# Designing a two-helix binder for a START-like domain

The target is a START-like domain-containing protein from Bacteroidales; the chain used here may be only one domain of it. START-like domains are best known for folds that enclose a pocket for greasy molecules.

Target sequence: MNKKMLTIEYPIRNASISVLWNSVGTALGLSEWFADVVTVAGNEYTFAWDDNEQTAILIDKKPNSFIRFQWAEDMNATAFFEIKISKEAITRGITLVVTDFANPDEMDDLKLLWDKQINELKRKIGI

The binder is a 63-residue minibinder built from two helices joined by a loop.

Starting design: DEEKREEIAALEPLVRIARAKLEEAAREIERAGGDSDPARKRYRRRKGWLRRFQKLLRKVLAR

Folding the sequences together gives this model.
């Protein structure tokens, strides 16, 4: 039973890398659009949506570049989720690149969820 | 206003679908007699997704 990788690119206009990083790479920023509450203890991030909590382990982060998590229930698996800020060398365009994993029959649902959550991020930062 | 109505109209079906899928996962657990790790894991994931869609709808409604 192996989850499949989903990669989604979101072109971003009218926002700097630092503004985007403050929103995606910090617990405070994530609590403004991604989850209702974000609590951090060491490398454990607990995300709450109403009465539902999910714990993720911070796997790695590089300021102004990416943050990568693994849901605790996915330990011993290859699944993770990641938000990356990418800047094209030639076009100088900025893109948020989301990577996540889901069962094949849930891929469309996950994409719709990310589409709506990224729209909320954009609204929060005024773009 | 109309933008708000459009956003609600887009999100309400997504919440309804997520709820229906959560209910389907609950029935899967029942059919397995409550002893299915894959079914329980699917249920937890779908509950998480329902709550995330519900948060998005709440944010639009509060505007």
């Amino acid at each position: 039973m192996n989850k499949k990788m989903l990669t989604i690119e979101y072109p971003i206009r009218n926002a700097s890398i630092s503004v985007l990083w403050n929103s995606v790479g910090t617990a405070l920023g994530l609590s403004e659009w991604f989850a209702d509450v974000v609590t951090v203890a060491g490398n454990e991030y607990t995300f709450a949506w109403d009465d539902n909590e999910q714990t993720a382990i911070l796997i790695d982060k590089k300021p102004n570049s990416f943050i990568r998590f693994q849901w605790a229930e996915d330990m011993n698996a290859t699944a993770f989720f990641e938000i990356k800020i990418s800047k094209e060398a030639i076009t100088r365009g900025i893109t948020l690149v989301v990577t996540d994993f889901a069962n094949p029959d849930e891929m469309d649902d996950l994409k719709l969820l990310w589409d709506k959550q990224i729209n909320e991020l954009k609204r929060k930062i005024g773009i | 206003d109309e933008e708000k109505r459009e956003e609600i109209a887009a999100l309400e079906p997504l919440v309804r679908i997520a709820r229906a899928k959560l209910e389907e996962a609950a029935r899967e657990i029942e059919r397995a007699g409550g002893d299915s790790d894959p079914a329980r894991k699917r249920y937890r994931r779908r509950k998480g997704w329902l709550r995330r869609f519900q948060k998005l709808l709440r944010k639009v409604l509060a505007r």

The site combines a long target helix, running from about Asp109 to Arg123, with neighboring strands and loops. The helix offers a greasy patch, Leu110, Leu112 and Leu113, followed by the more polar Lys116, Gln117 and Glu120. Beside it lie the aromatic rings of Trp33, Phe34, Trp49 and Trp71, ringed by acidic residues such as Asp36, Asp50, Asp51, Glu73 and Glu106. Binder helix 2 covers most of this surface, while helix 1 runs along the target helix. The starting binder is rich in lysine and arginine, which suits the acidic rim.

All the structures and binding effects described here were computed by a prediction model; none was measured in a laboratory.

## Trial 1: L56M

Replacing Leu56 with methionine left predicted affinity about level with the starting design, which stayed the running best. This helix 2 residue lay against the target's Lys116, Gln117 and Glu120, and Met56 covered the same three. Both side chains are greasy and similar in size, which probably explains the small effect. Nearby, the binder's Arg45 lost its salt bridge with target Glu106.

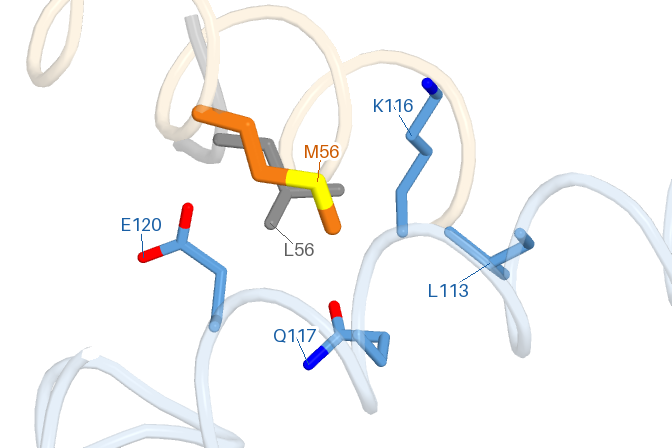
Close-up of L56M, with the old side chain in gray, the new one in orange and target residues Leu113, Lys116, Gln117 and Glu120 in blue. Only one of the repeated predictions is pictured each time, with dashes for its possible hydrogen bonds; some don't hold up in repeat predictions, and the text doesn't count them.

## Trial 2: W49Y

Computed binding went up when Trp49 became tyrosine, and Y49 was carried forward in the new running best. The binder's Trp49, on helix 2, had rested against target Glu106, Asp109, Leu110 and Leu113. Tyr49 kept all of these neighbors except Asp109. A smaller ring with a polar hydroxyl may suit a spot where leucines meet acidic side chains. Elsewhere, the binder's Glu3 gained a salt bridge with target Arg123, so the ring may not account for the whole gain.

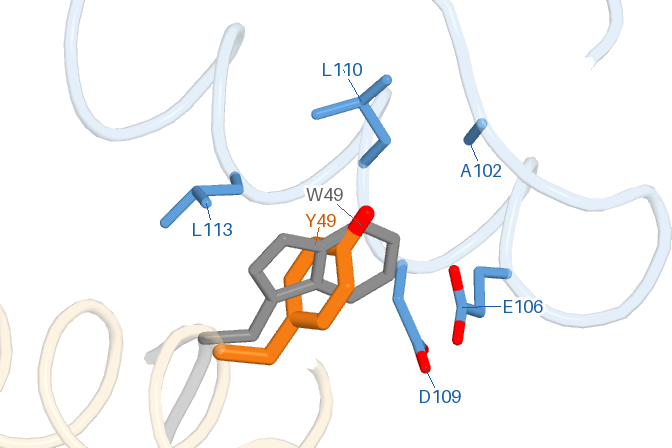
Close-up of W49Y, with target residues Ala102, Glu106, Asp109, Leu110 and Leu113.

## Trial 3: R44N

With asparagine in place of Arg44, predicted affinity hardly moved, and the running best was kept. Arg44, on helix 2, had only grazed target Gln54; Asn44 made similarly light contact with Gln54 and Glu73. An arginine engaged this loosely probably had little to lose, even though its charge suits the acidic surroundings.

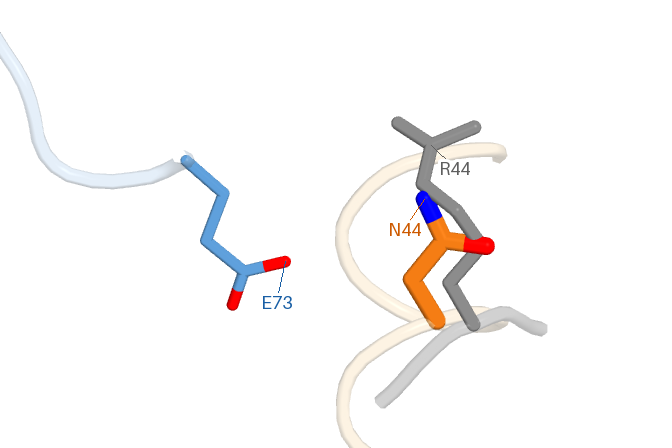
Close-up of R44N, with target residue Glu73.

## Trial 4: E7Y

The replacement of Glu7 with tyrosine made the design less likely to bind, by the model, and it was set aside. In the running best, this helix 1 residue formed a salt bridge with target Arg123. Tyr7 merely brushed target Asn119, and the binder's Glu3 lost its own salt bridge with Arg123. The lost charge pairing may have contributed, but so may the bulky ring; this trial cannot separate them.

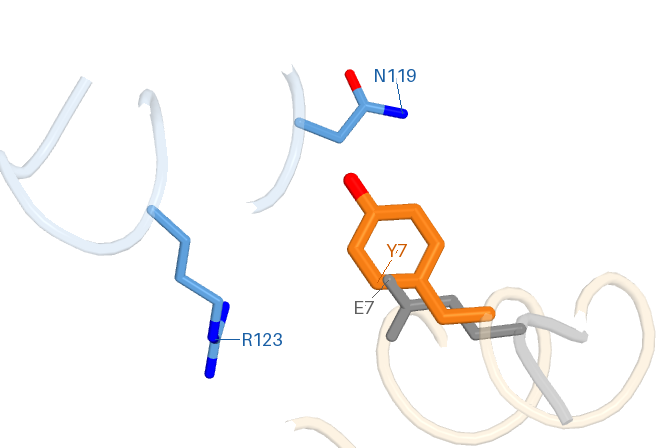
Close-up of E7Y, with target residues Asn119 and Arg123.

## Trial 5: K47L

Exchanging Lys47 for leucine gave a design with essentially unchanged predicted affinity, so Lys47 stayed. From helix 2, Lys47 paired with target Asp51 and lay along Asn52. Leu47 kept the Asn52 contact but, being uncharged, gave up the salt bridge. The binder's Arg51 also lost its pairing with target Asp50. Salt bridges at an exposed rim often add little, since water competes for the same charges, and that may be the case here.

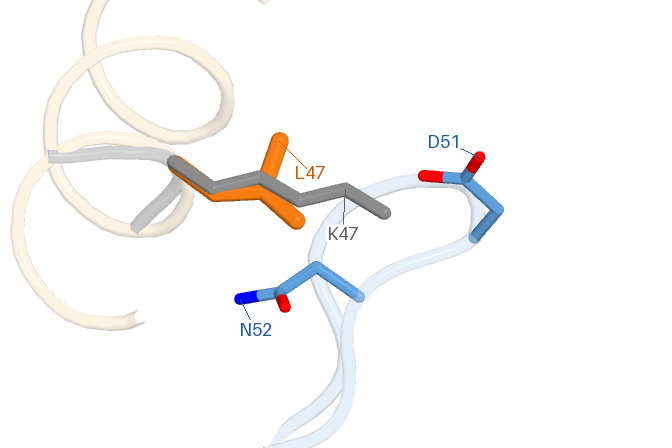
Close-up of K47L, with target residues Asp51 and Asn52.

## Trial 6: G48F

Phenylalanine in place of Gly48 produced no clear change in computed binding, and the running best stood. Gly48, on helix 2, has no side chain and had touched target Asn52 and Gln54 only lightly. Phe48 reached target Trp49, Gln54 and Trp71, a far larger contact. The contacts alone do not explain why this brought no predicted gain; added contact need not mean added affinity.

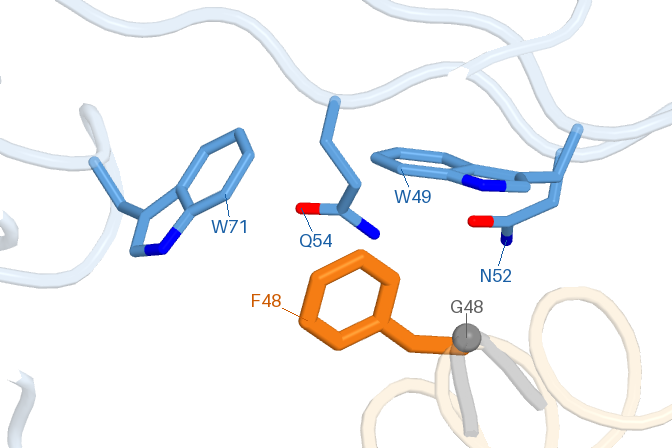
Close-up of G48F, with target residues Trp49, Asn52, Gln54 and Trp71.

## Trial 7: E7R

Predicted affinity stayed about where it was when Glu7 was replaced by arginine, and Glu7 was retained. This reversed the charge on helix 1. Arg7 sat close to target Arg123, an unfavorable pairing of like charges, but formed a salt bridge with target Glu120. The new attraction may have offset the new repulsion.

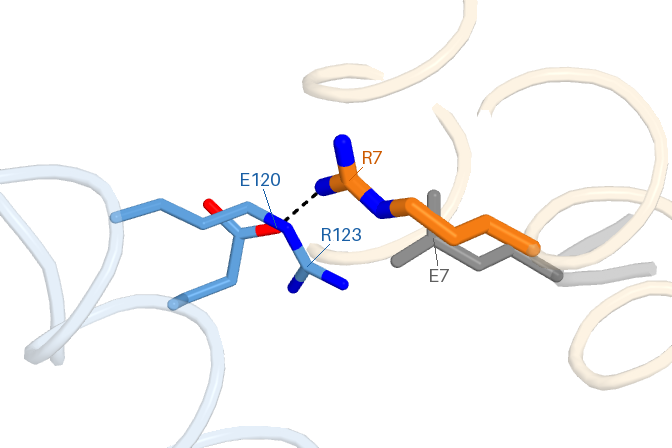
Close-up of E7R, with target residues Glu120 and Arg123.

## Trial 8: R58E

Turning Arg58 into glutamate also made little difference to predicted affinity, and the replacement was not carried forward. Arg58, near the end of helix 2, had only skimmed target Asp50. Glu58 placed a negative charge near that aspartate, which should be unfavorable. However, the binder's Lys55 now formed a salt bridge with Asp50, which may have compensated.

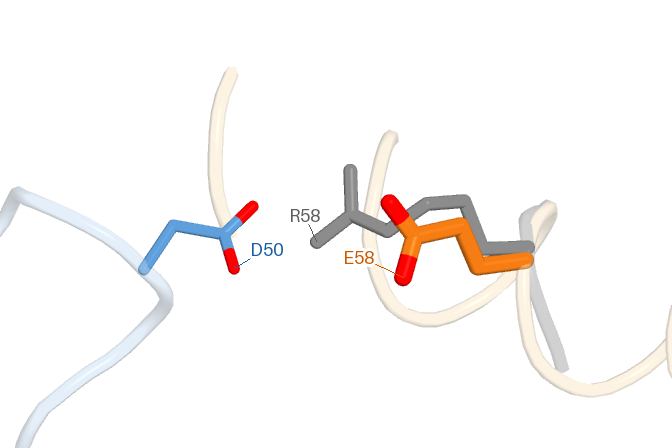
Close-up of R58E, with target residue Asp50.

## Trial 9: Y49H

Computed binding went down when Tyr49 was replaced by histidine, so the tyrosine remained. Tyr49 had lain against target Glu106, Leu110 and Leu113; His49 held on to Leu113 alone. New salt bridges from the binder's Arg44 to Glu73 and Arg46 to Glu106 did not rescue the prediction. Histidine's smaller, more polar ring is probably a poorer match for the leucines.

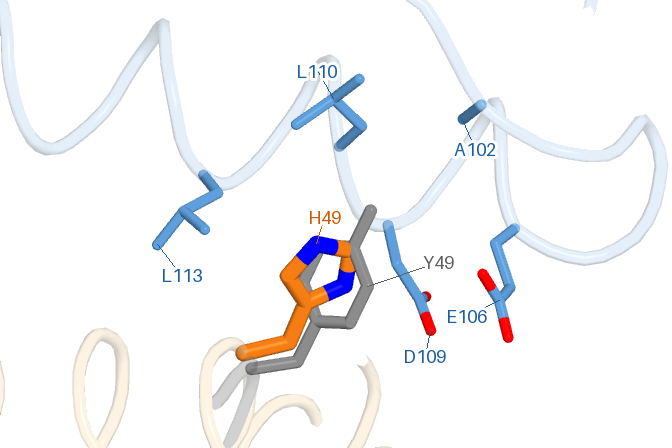
Close-up of Y49H, with target residues Ala102, Glu106, Asp109, Leu110 and Leu113.

## Trial 10: K55N

Asparagine at position 55 was predicted to bind about as well as lysine, and the running best did not change. On helix 2, Lys55 had paired with target Asp36 and rested on target Trp49. Asn55 kept the Trp49 contact and replaced the salt bridge with hydrogen bonds to Asp36 and Asp50. Those polar contacts may have made up for the missing charge, although several salt bridges nearby also rearranged.

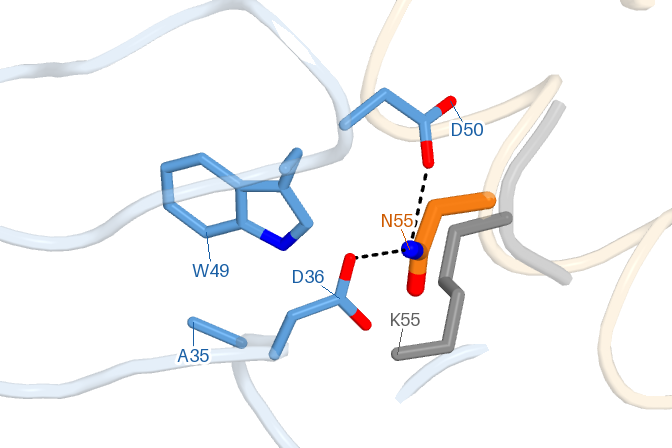
Close-up of K55N, with target residues Ala35, Asp36, Trp49 and Asp50.

## Trial 11: A10H

The replacement of Ala10 with histidine had no clear effect on predicted affinity and was not kept. Ala10, on helix 1, had only a slight contact with target Lys116, and so did His10. The larger side chain found no new partner, which fits the flat result. The binder's Leu14 lost its contact with target Leu112, apparently at little cost.

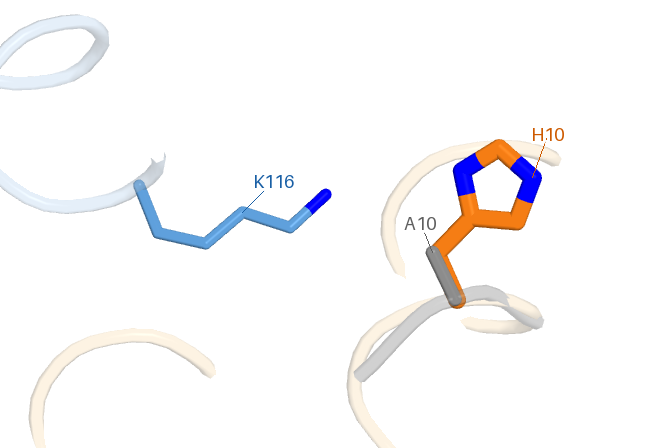
Close-up of A10H, with target residue Lys116.

## Trial 12: E7Q

With glutamine at position 7, predicted affinity was again close to that of the running best, which kept Glu7. Gln7 is nearly the same size as glutamate but uncharged. It made no steady contact with the target, and the binder's Glu3 lost its salt bridge with Arg123 as well. Pairing with Arg123 therefore seems dispensable in the model, and its loss alone is unlikely to explain the drop seen with Tyr7.

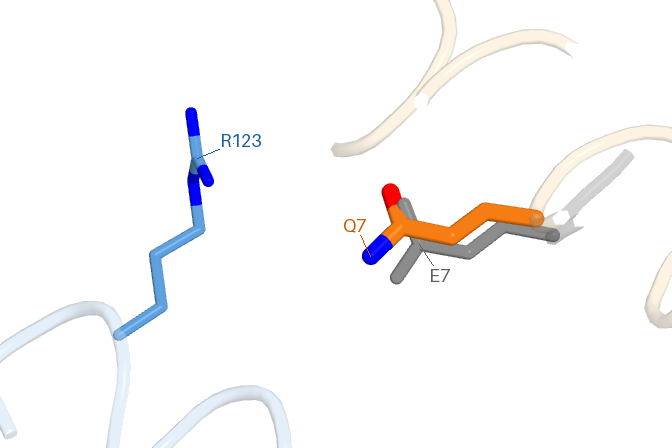
Close-up of E7Q, with target residue Arg123.

## Trial 13: G48S

Serine in place of Gly48 was, by the model, neither more nor less likely to bind to a clear degree, and glycine stayed. Ser48 formed a hydrogen bond with target Gln54, where glycine had offered only light contact. Meanwhile the binder's Arg46 lost a salt bridge with target Asp105, and Glu3 lost one with Arg123. One small polar contact probably counts for little amid such shifts.

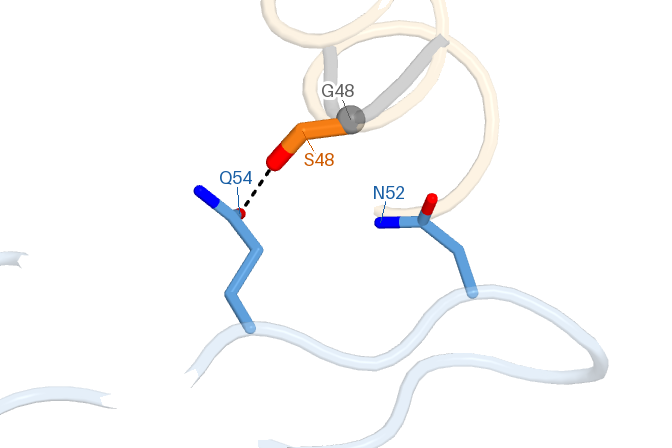
Close-up of G48S, with target residues Asn52 and Gln54.

## Trial 14: R52F

Predicted affinity fell sharply when Arg52 became phenylalanine, and the replacement was rejected. Arg52 sits mid-interface on helix 2, where it lay against target Trp49 and Leu113 and hydrogen-bonded to Gln117. With Phe52, the model could no longer place the binder on the target with confidence, so there are no new contacts to interpret. A bulky ring that cannot hydrogen-bond seems badly suited to this spot, though how it upset the prediction is unclear.

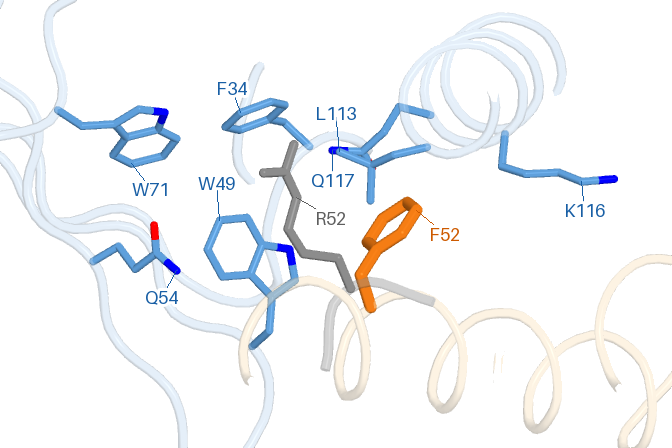
Close-up of R52F, with target residues including Trp49, Leu113 and Gln117.

## Trial 15: R63M

Swapping Arg63 for methionine kept predicted affinity about the same, and the arginine was retained. At the binder's tail, Arg63 lay against target Arg123 despite their like charges. Met63 kept the contact without the repulsion. That relief brought no clear benefit, perhaps because the binder's Glu3 and Glu7 lost their salt bridges with Arg123, though Glu7 found a new one with Lys116.

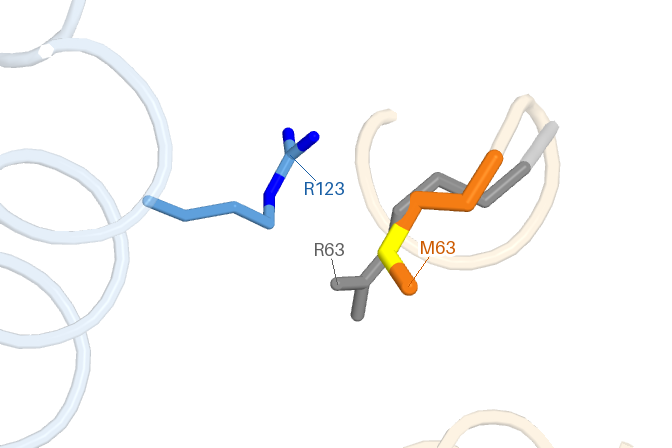
Close-up of R63M, with target residue Arg123.

## Trial 16: R52Q

Glutamine at position 52 left computed binding roughly level, and Arg52 was kept. Gln52 still rested against target Trp49 and Leu113 but lost the hydrogen bond to Gln117. Neither that bond nor the positive charge therefore appears essential. Glutamine is flexible and polar, like arginine, which may be why it was tolerated.

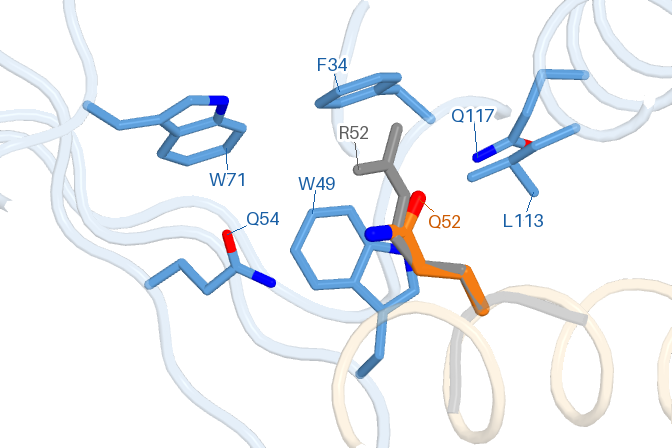
Close-up of R52Q, with target residues including Trp49, Leu113 and Gln117.

## Trial 17: K55L

Predicted affinity was higher with leucine in place of Lys55, and L55 joined Y49 in the new running best. Leu55 gave up the salt bridge with target Asp36 but lay against target Ala35 and Trp49. A greasy side chain probably suits these nonpolar neighbors better than a charged one. The binder's Lys59 also gained a hydrogen bond to the backbone of Glu32, while Glu3 and Glu7 lost their salt bridges with Arg123.

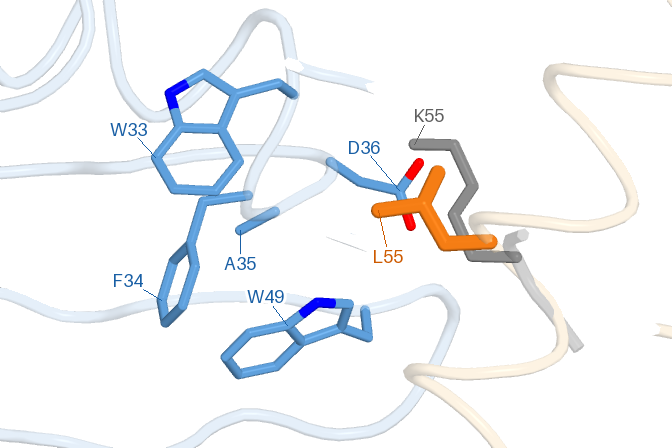
Close-up of K55L, with target residues Trp33, Phe34, Ala35, Asp36 and Trp49.

## Trial 18: L56K

Lysine in place of Leu56 lowered predicted affinity, so the running best kept its leucine. Lys56 formed a salt bridge with target Glu120 and a hydrogen bond with Asn119, and still lay along Lys116 and Glu120. It lost contact with Gln117, and the binder's Tyr49 lost Asp109. The new polar contacts did not make up for losing a greasy side chain, perhaps in part because the added positive charge sits near Lys116.

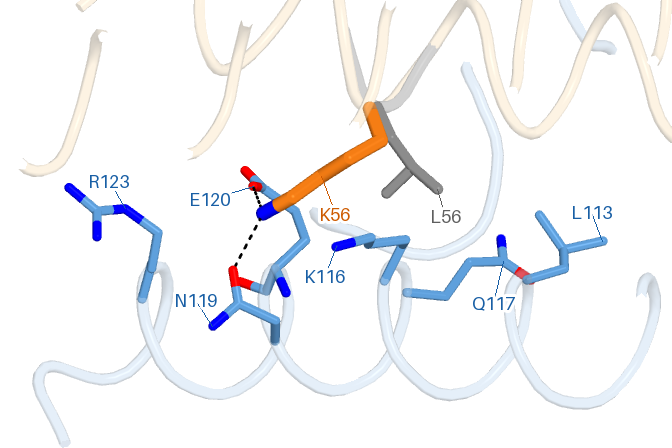
Close-up of L56K, with target residues including Lys116, Gln117, Asn119 and Glu120.

## The final design

The best design overall carries W49Y and K55L. Its predicted affinity is far higher than the starting design's, and the model places it on the target with confidence.

Final design: DEEKREEIAALEPLVRIARAKLEEAAREIERAGGDSDPARKRYRRRKGYLRRFQLLLRKVLAR

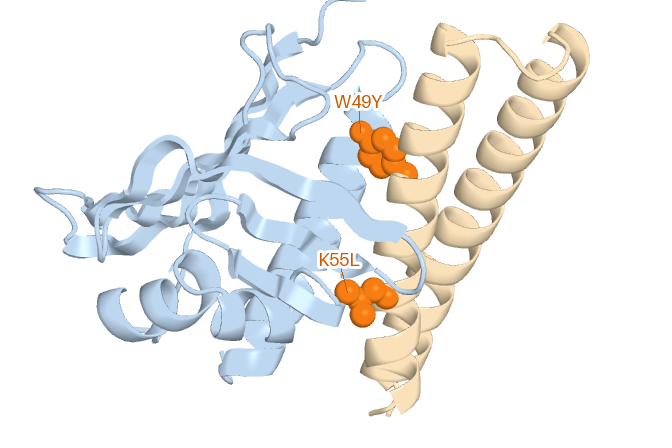
The whole final complex, with the target in pale blue, the binder in pale orange and the side chains that differ from the start as orange spheres.

## What this target wants from a binder

The predictions favor a binder whose second helix presses a mostly greasy face against the target's leucine patch and Trp49. Position 49 carries much of the effect: tyrosine was predicted to do better than either tryptophan or histidine, so a mid-sized aromatic residue that reaches Glu106, Leu110 and Leu113 looks best. Position 55 favors leucine beside Ala35 and Trp49; lysine and asparagine, which both engaged Asp36, were predicted to be weaker. Position 56 wants a greasy, flexible side chain, either leucine or methionine, and lysine is best avoided even though it can pair with Glu120.

Position 52 needs a flexible polar side chain. Arginine and glutamine were predicted to perform alike, while phenylalanine cost the model its confident placement. At position 7, glutamate, glutamine and arginine were about equal, and only tyrosine was predicted to do harm, so a bulky aromatic residue is the thing to avoid there.

The rim is more forgiving. Single changes at positions 10, 44, 47, 48, 58 and 63 barely moved the predictions, even when they removed a salt bridge or added contact with an aromatic ring. Positive charge still suits the acidic surroundings, and the final design keeps predicted salt bridges from Lys21 to Asp109, Arg45 to Glu106 and Lys47 to Asp51. But these trials suggest that no single rim contact should be bought at the expense of the greasy center. Because K55L was tried only with Tyr49 already in place, its benefit beside the original tryptophan remains unknown.